User: The target is a PqqD family protein from Bacteroidales. How does the starting antibody Fv sit on it?

Target sequence: MRIKEGFKMRTLGNEFIIVGEGLAQVNFNKMISLNHTAAYLWQEVFGKEFTNADLVKLLLDKYEVTEEVATADVDNLVKKWIEAGLVEE

Starting design: VH: QVQLVQSGAEVKKPGASVKVSCKVSGYNFKRYIVHWVRQAPGKGLEWMGGFAALLDTAIYAQKFQGRVTMTEDTSTDTAYMELSSLRSEDTAVYYCATHKITGFGGVSLDPWGQGTLVTVSS VL: QSVVTQPPSVSAAPGQKVTISCSGSSSKIAGMKISWYQQLPGTAPKLLIYDNSNRPSGIPDRFSGSKSGTSATLGITGLQTGDEADYYCGTWDDSINRFVFGGGTKLTVL

Here is the predicted structure of the unmutated complex.
């Protein structure tokens, strides 16, 4: 999967906001805050093809978590990204 | 708690402009999109547009394109809506309302300002 | 033209249940996040339901929201005379990149 074009990350202090577009304008319905971990994953895979396994590896390399917890967190995150229309095959 | 306090009622003549203010308190102003909604007497709610301070960007309802300007002053946490070339049909209560940027996306308006009555009469 | 439509009025007795519909095409409604607003006479609107079915803190559970493929529904149980108000659905329409309200529904509690 790949992050769709037309989404950009903005930083506001310690917060991260994904901004989407519609009809060549920003789309207020597609302004999405990310926590620090999700922002890290976004930045690592932006512009690349990736899989759930790639995201799990990134979490295991950076954080002290079990593979079971990382897999569950990634599955939930990817579901949210798909539902928000942030990613494509 | 986020609170929105709007400027007072105004009486204007046709052809004039009005600028309504909305002071946002209690939160970092850039986390919110300020929307403007009006309601003519006895009528329903009509969305006019919104301004995202994070992006310095407005989106206007097509009906008001060319007559409305929405701005924000982040140093005073105050949003402004200016409507020009006023007509009697612009007589309404004008509300500001916020939309918090969340992890789920979407637009819902909470909280609302108290409203500002603008009367356009000759 | 409104993307979503509401009945102009509904009524029910105190203690009863009422539903208010917010209807549009099934292809548009399916992708929409519907919010509901209560406007008591002479006051600003107040958010009752967001994201189709969620209640903000402070909204009693006798207010509920649901969505099907063709419409969204606000449900109000245990009607009180203080529920007499205008009710609006609202949503962001991605196809025009703008927010829209339904026409509003006047609830009368008899």
């Amino acid at each position: 999967m790949r992050i769709k074009e037309g989404f950009k990350m903005r930083t506001l202090g310690n917060e991260f906001i994904i901004v989407g577009e519609g009809l060549a304008q920003v789309n207020f319905n597609k302004m999405i805050s990310l926590n620090h971990t999700a922002a890290y994953l976004w930045q690592e895979v932006f512009g690349k093809e990736f899989t759930n396994a790639d995201l799990v590896k990134l979490l295991l390399d950076k954080y002290e978590v079990t593979e079971e917890v990382a897999t569950a967190d990634v599955d939930n995150l990817v579901k949210k990204w798909i539902e928000a229309g942030l990613v494509e095959e | 708690q986020v609170q929105l306090v709007q400027s007072g009622a105004e009486v204007k003549k046709p052809g004039a402009s009005v600028k309504v203010s909305c002071k946002v308190s209690g939160y970092n102003f850039k986390r919110y999109i300020v929307h403007w909604v009006r309601q003519a007497p006895g009528k329903g709610l009509e969305w006019m547009g919104g301004f995202a301070a994070l992006l310095d960007t407005a989106i206007y309802a097509q009906k008001f394109q060319g007559r409305v300007t929405m701005t924000e002053d982040t140093s005073t946490d105050t949003a402004y809506m200016e409507l020009s070339s006023l007509r009697s049909e612009d007589t309404a209560v004008y509300y500001c309302a916020t939309h918090k940027i969340t992890g789920f996306g979407g637009v819902s308006l909470d909280p609302w300002g108290q409203g500002t009555l603008v009367t356009v009469s000759s | 033209q409104s993307v979503v439509t509401q009945p102009p009025s509904v009524s029910a007795a105190p203690g009863q249940k009422v539903t208010i519909s917010c209807s549009g095409s099934s292809s548009k409604i399916a992708g929409m996040k519907i919010s509901w607003y209560q406007q008591l006479p002479g006051t600003a609107p107040k958010l009752l339901i967001y994201d189709n079915s969620n209640r903000p803190s402070g909204i009693p559970d006798r207010f509920s929201g649901s969505k099907s493929g063709t419409s969204a529904t606000l449900g109000i149980t245990g009607l009180q005379t203080g529920d007499e108000a205008d009710y609006y659905c609202g949503t962001w329409d991605d196809s025009i990149n703008r927010f829209v309200f339904g026409g509003g529904t006047k609830l009368t509690v008899l």

Expert: All structures and binding effects here are computed, not measured. Numbering is sequential along each chain; antibody residues are marked HC (heavy chain) or LC (light chain), and unmarked residues are the target's.

HC CDR-H1 meets strand residues L12 and E15, while CDR-H2 covers a largely hydrophobic patch that includes I17, V19, F28 and M31. CDR-H3 hydrogen-bonds to S33 and reaches helical K80. LC CDR-L3 lies against the loop from V26 to N29.

User: HC T102, in CDR-H3, hydrogen-bonds to S33 through the backbone. Is it correct that HC T102S outperforms the starting design?

Expert: Incorrect; predicted binding is on par. Serine keeps the same hydrogen bonds, so threonine's methyl group appears dispensable. The starting design remains the parent sequence, the best so far, on which each trial builds.

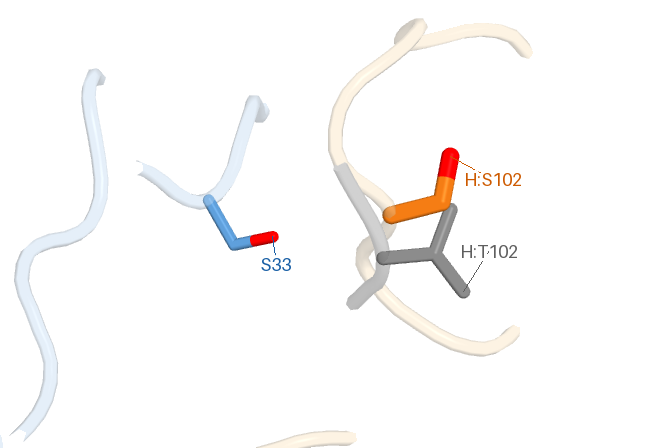
HC T102S beside target S33, with the old side chain gray, the new one orange and target residues blue. In every panel, a dashed line is a polar contact in that particular model; a bond that most other predictions lack is treated as absent in the text.

User: LC A30, in CDR-L1, has no consistent contact with the target. Does binding get worse or better with LC A30G?

Expert: Most likely neither, by the prediction. Glycine makes no lasting contact either, so the lost methyl group probably matters little. The parent sequence stays.

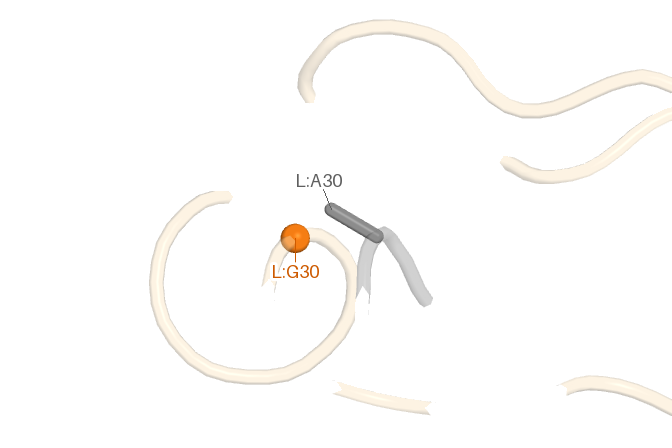
LC A30G, with no target residue near enough to draw.

User: HC G103, in CDR-H3, makes a backbone hydrogen bond to S33. Should HC G103D be considered a downgrade?

Expert: No, a predicted upgrade, and it becomes the parent sequence. Aspartate keeps that bond and rests against K80, forming a salt bridge, although HC I59 loses touch with V26. The benefit plausibly comes from giving the lysine a polar partner, which glycine has no side chain to supply.

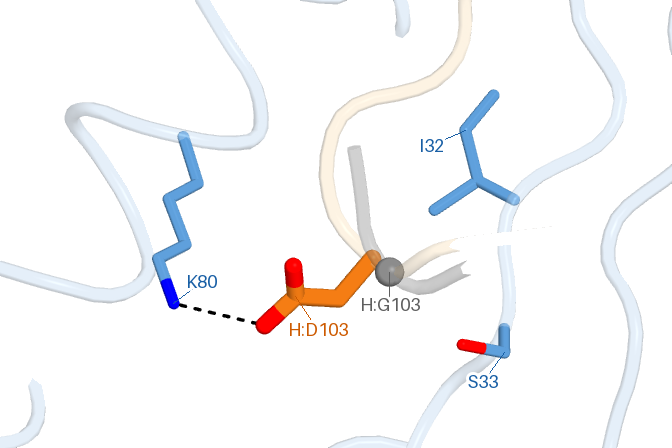
HC G103D with target I32, S33 and K80.

User: HC L55, in CDR-H2, lies against R10, V19, V26 and M31. Would HC L55V be a gain or a loss?

Expert: Neither is predicted, so leucine stays. The shorter valine gives up M31 but holds the others. HC A52 and HC L54 now reach M31, which may compensate.

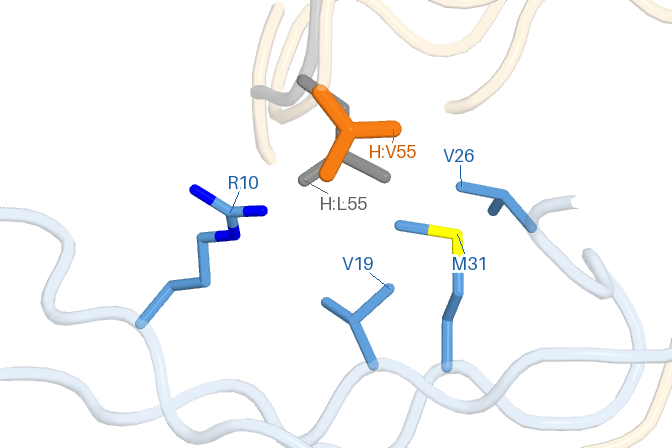
HC L55V with target R10, V19, V26 and M31.

User: HC G105, in CDR-H3, only grazes N29, M31 and I32. Does HC G105N outperform the parent sequence?

Expert: It does in the prediction, and it is carried forward alongside HC G103D. Asparagine fits against N29 and A84 and hydrogen-bonds to the backbone of E83. Its amide seems to link the target's loop and helix across space that glycine leaves empty. Contacts around R10, L12 and M31 also rearrange, so the effect may not be purely local.

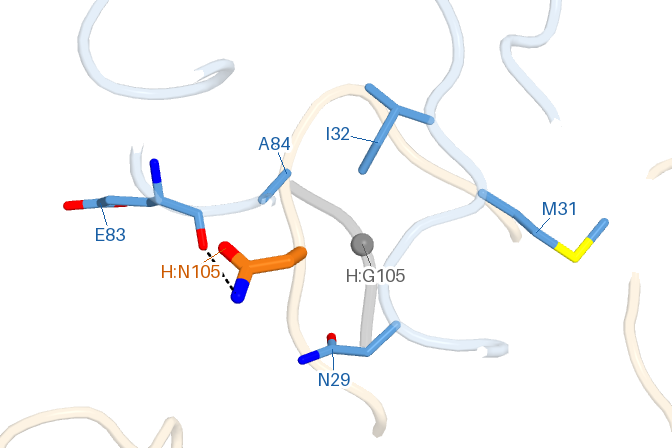
HC G105N with target N29, M31, I32, E83 and A84.

User: LC W92, in CDR-L3, hydrogen-bonds to N27 and presses against F28 and N29. Is binding worse or better with LC W92E?

Expert: Predicted binding is far worse, and tryptophan stays. Glutamate retains only the N29 contact, and HC L54 also loses its hold on R10 and M31. The indole offers both a hydrogen-bond donor and a broad surface for the F28 ring; a carboxylate offers neither, which probably explains the drop.

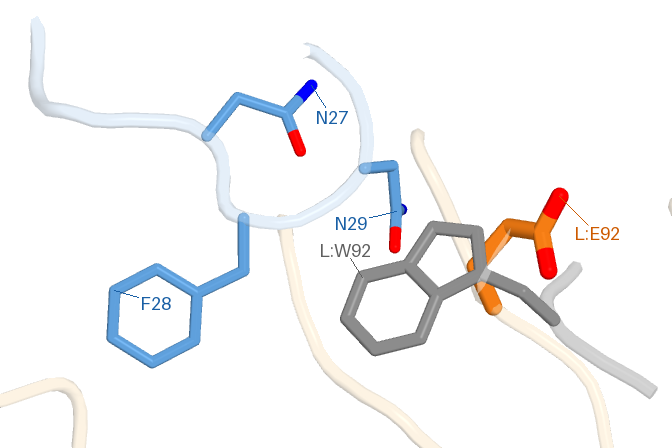
LC W92E with target N27, F28 and N29.

User: HC I59, in CDR-H2, touches F28. Is HC I59W a downgrade?

Expert: No, essentially a lateral move in predicted binding, and it is not kept. Tryptophan holds F28 and adds Q25, and HC H35 also meets F28. However, LC N97 loses Q25, so the larger ring may mostly trade one contact for another.

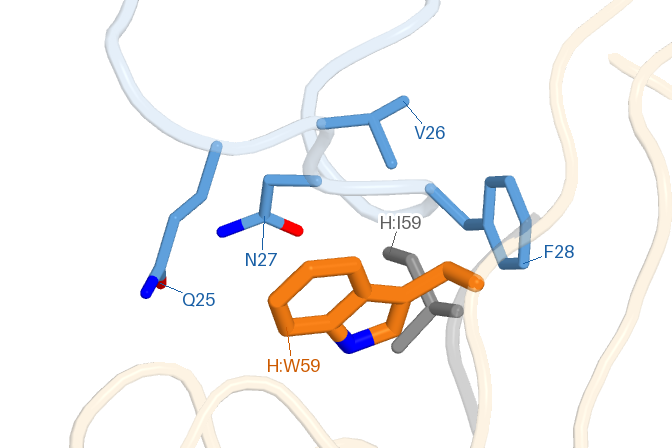
HC I59W with target Q25, V26, N27 and F28.

User: HC R31, in CDR-H1, lies against E15 and forms a salt bridge with it. Would HC R31Y be a gain or a loss?

Expert: Neither one, as modelled, so arginine remains. Tyrosine gives up E15 but leans on L12 and hydrogen-bonds to its backbone. The two arrangements appear to be worth about the same.

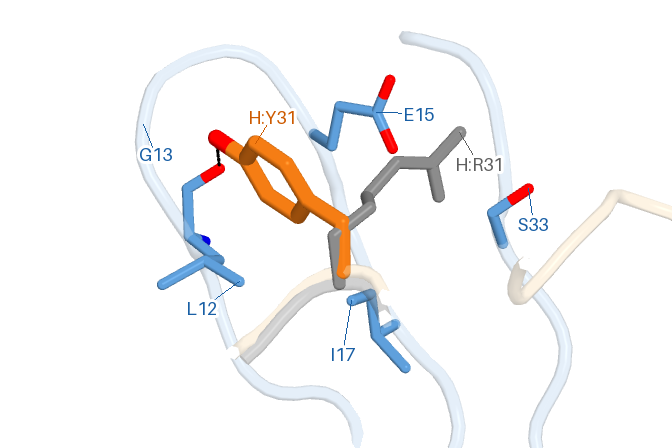
HC R31Y with target L12, G13, E15, I17 and S33.

User: HC N105 contacts N29 and A84 and hydrogen-bonds to the E83 backbone. Is it correct that HC N105S outperforms the parent sequence?

Expert: Incorrect; it is predicted to underperform, so asparagine stays. Serine keeps only A84, and HC L54 loses its backbone bond to R10. HC G106 gains a backbone-to-backbone bond with N29, apparently not enough to compensate. Serine, like glycine, is probably too short to span the gap from N29 to E83.

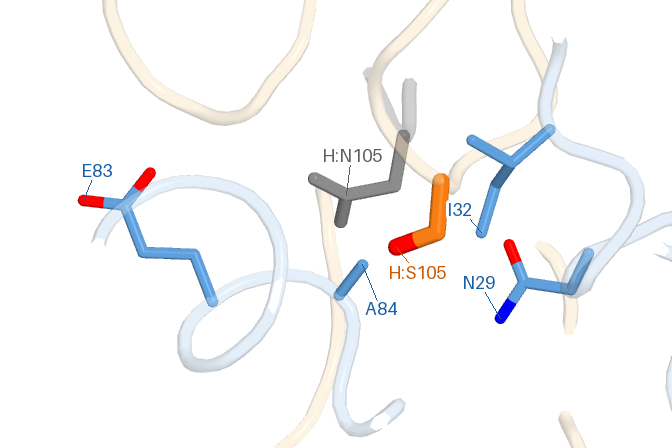
HC N105S with target N29, I32, E83 and A84.

User: Back at HC I59 and its contact with F28, does binding get worse or better with HC I59Y?

Expert: Neither, most likely; the prediction is level, and isoleucine stays. Tyrosine touches Q25, V26 and F28, but HC L55 loses V26 and LC N97 loses Q25. Like tryptophan, it seems to take over surface its neighbours already cover.

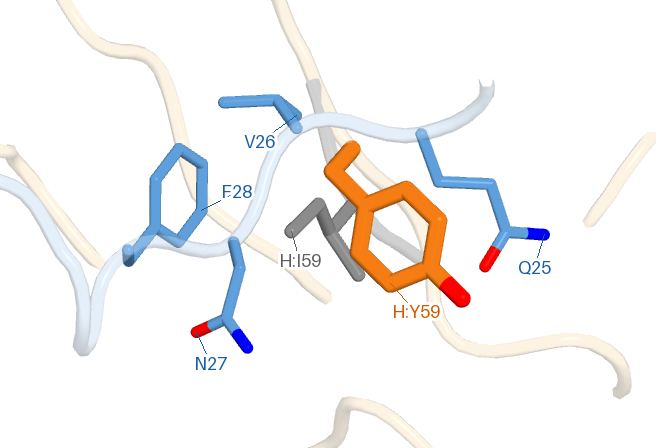
HC I59Y with target Q25, V26, N27 and F28.

User: HC K30, in CDR-H1, rests on L12. Should HC K30Y count as a downgrade?

Expert: No, a sideways move in the prediction, leaving the parent sequence unchanged. Tyrosine rests on L12 too, suggesting that either a ring or lysine's hydrocarbon stretch can supply this nonpolar contact.

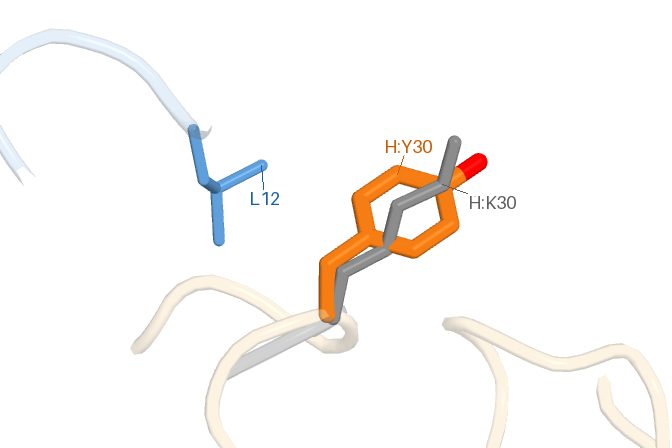
HC K30Y beside target L12.

User: HC G106, in CDR-H3, makes a backbone hydrogen bond to N29. Is HC G106S a gain or a loss?

Expert: A predicted loss, so glycine is retained. Serine only brushes N29, and the hydrogen bond disappears. HC A52 and HC L54 also slip off M31. Glycine may allow a close approach or a backbone conformation that even a small side chain disturbs.

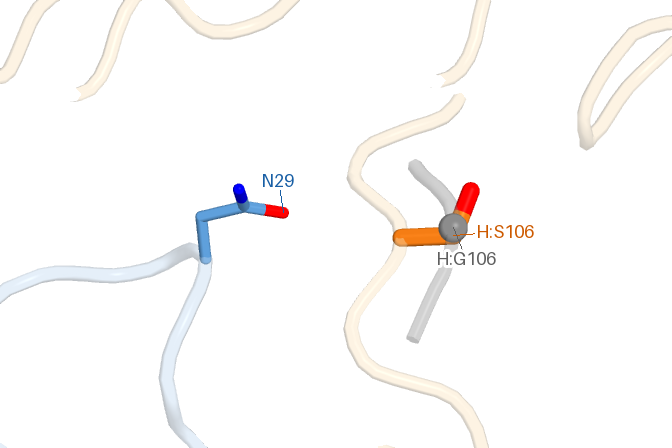
HC G106S beside target N29.

User: HC D103 has a backbone bond to S33 and sits against K80 in a salt bridge. Does HC D103S outperform the parent sequence?

Expert: No; predicted performance is on par, and aspartate stays. Serine keeps the S33 bond and replaces the salt bridge with a hydrogen bond to K80. This suggests that what matters is a polar partner for K80, with the negative charge optional.

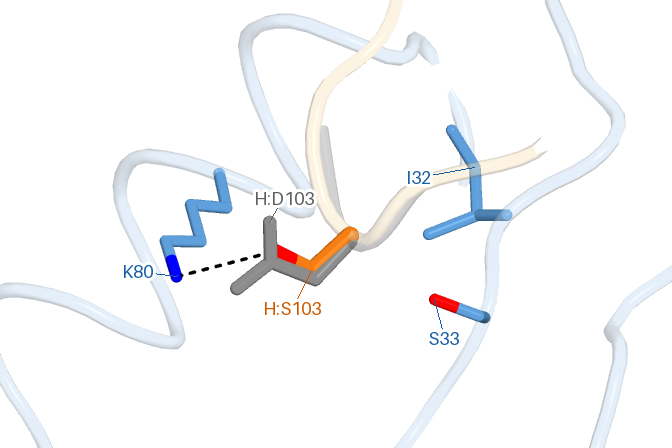
HC D103S with target I32, S33 and K80.

User: HC A52, in CDR-H2, sits against F28 and M31. Does binding get worse or better with HC A52W?

Expert: Far worse, according to the prediction, so alanine stays. Tryptophan keeps both contacts and adds I17 and V19, but HC L54 loses I17 and R10, including its backbone hydrogen bond. New CDR-H1 contacts with E15 do not rescue it. The bulky ring probably crowds a snug site and displaces its neighbour.

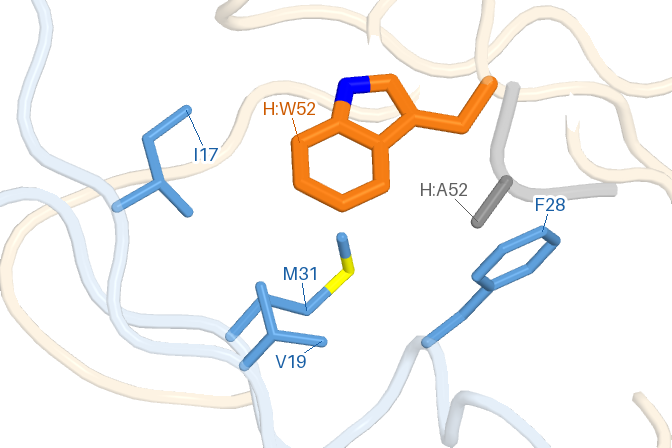
HC A52W with target I17, V19, F28 and M31.

User: HC F104, in CDR-H3, only skims I32 in the parent sequence. Is the substitution HC F104K a downgrade?

Expert: No, an upgrade in predicted binding, and it is adopted. Lysine lies against K80, while HC T57 loses contact with V26. These contacts do not readily explain the gain, since both lysines are positive. A flexible, polar side chain may simply suit this spot better than an underused aromatic ring.

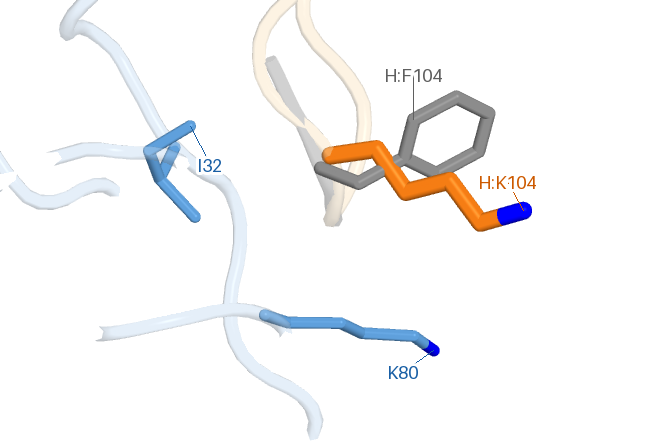
HC F104K with target I32 and K80.

User: Which design comes out best overall?

Expert: The one carrying HC G103D/F104K/G105N, three adjacent substitutions in CDR-H3. It is predicted to bind far better than the starting design, and its interface is modelled with confidence. That interface also includes a salt bridge between LC K33 and E83.

Final design: VH: QVQLVQSGAEVKKPGASVKVSCKVSGYNFKRYIVHWVRQAPGKGLEWMGGFAALLDTAIYAQKFQGRVTMTEDTSTDTAYMELSSLRSEDTAVYYCATHKITDKNGVSLDPWGQGTLVTVSS VL: QSVVTQPPSVSAAPGQKVTISCSGSSSKIAGMKISWYQQLPGTAPKLLIYDNSNRPSGIPDRFSGSKSGTSATLGITGLQTGDEADYYCGTWDDSINRFVFGGGTKLTVL

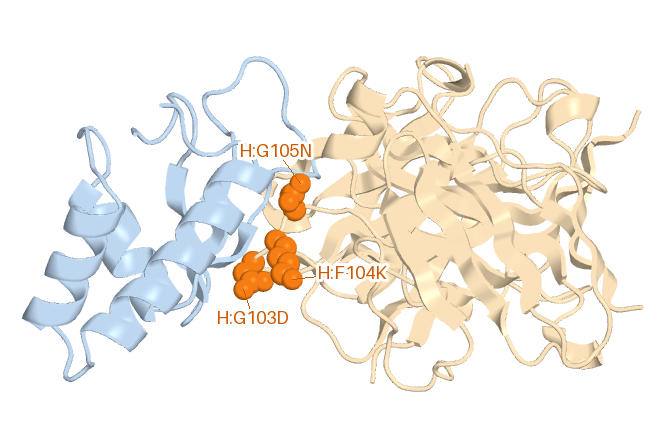
The whole final complex, with the target pale blue, the binder pale orange and the side chains that differ from the start as orange spheres.

User: What does this target want from a binder?

Expert: The predictions favor polar CDR-H3 side chains facing the helical residues K80, E83 and A84. That means aspartate or serine at HC 103 to partner K80, lysine over phenylalanine at HC 104, and asparagine at HC 105 to reach both N29 and the E83 backbone. Backbone bonds to S33 persist throughout the substitutions at HC 102 and HC 103.

Around N27, F28, N29 and M31, they favor a close fit: tryptophan at LC 92, a small alanine at HC 52 and glycine at HC 106. HC 30, HC 31, HC 55, HC 59, HC 102 and LC 30 tolerate the alternatives tried, without predicted benefit.

The changes to avoid, by these predictions, are an acid replacing LC W92, bulk at HC 52, a shorter side chain at HC 105 and even a small one at HC 106.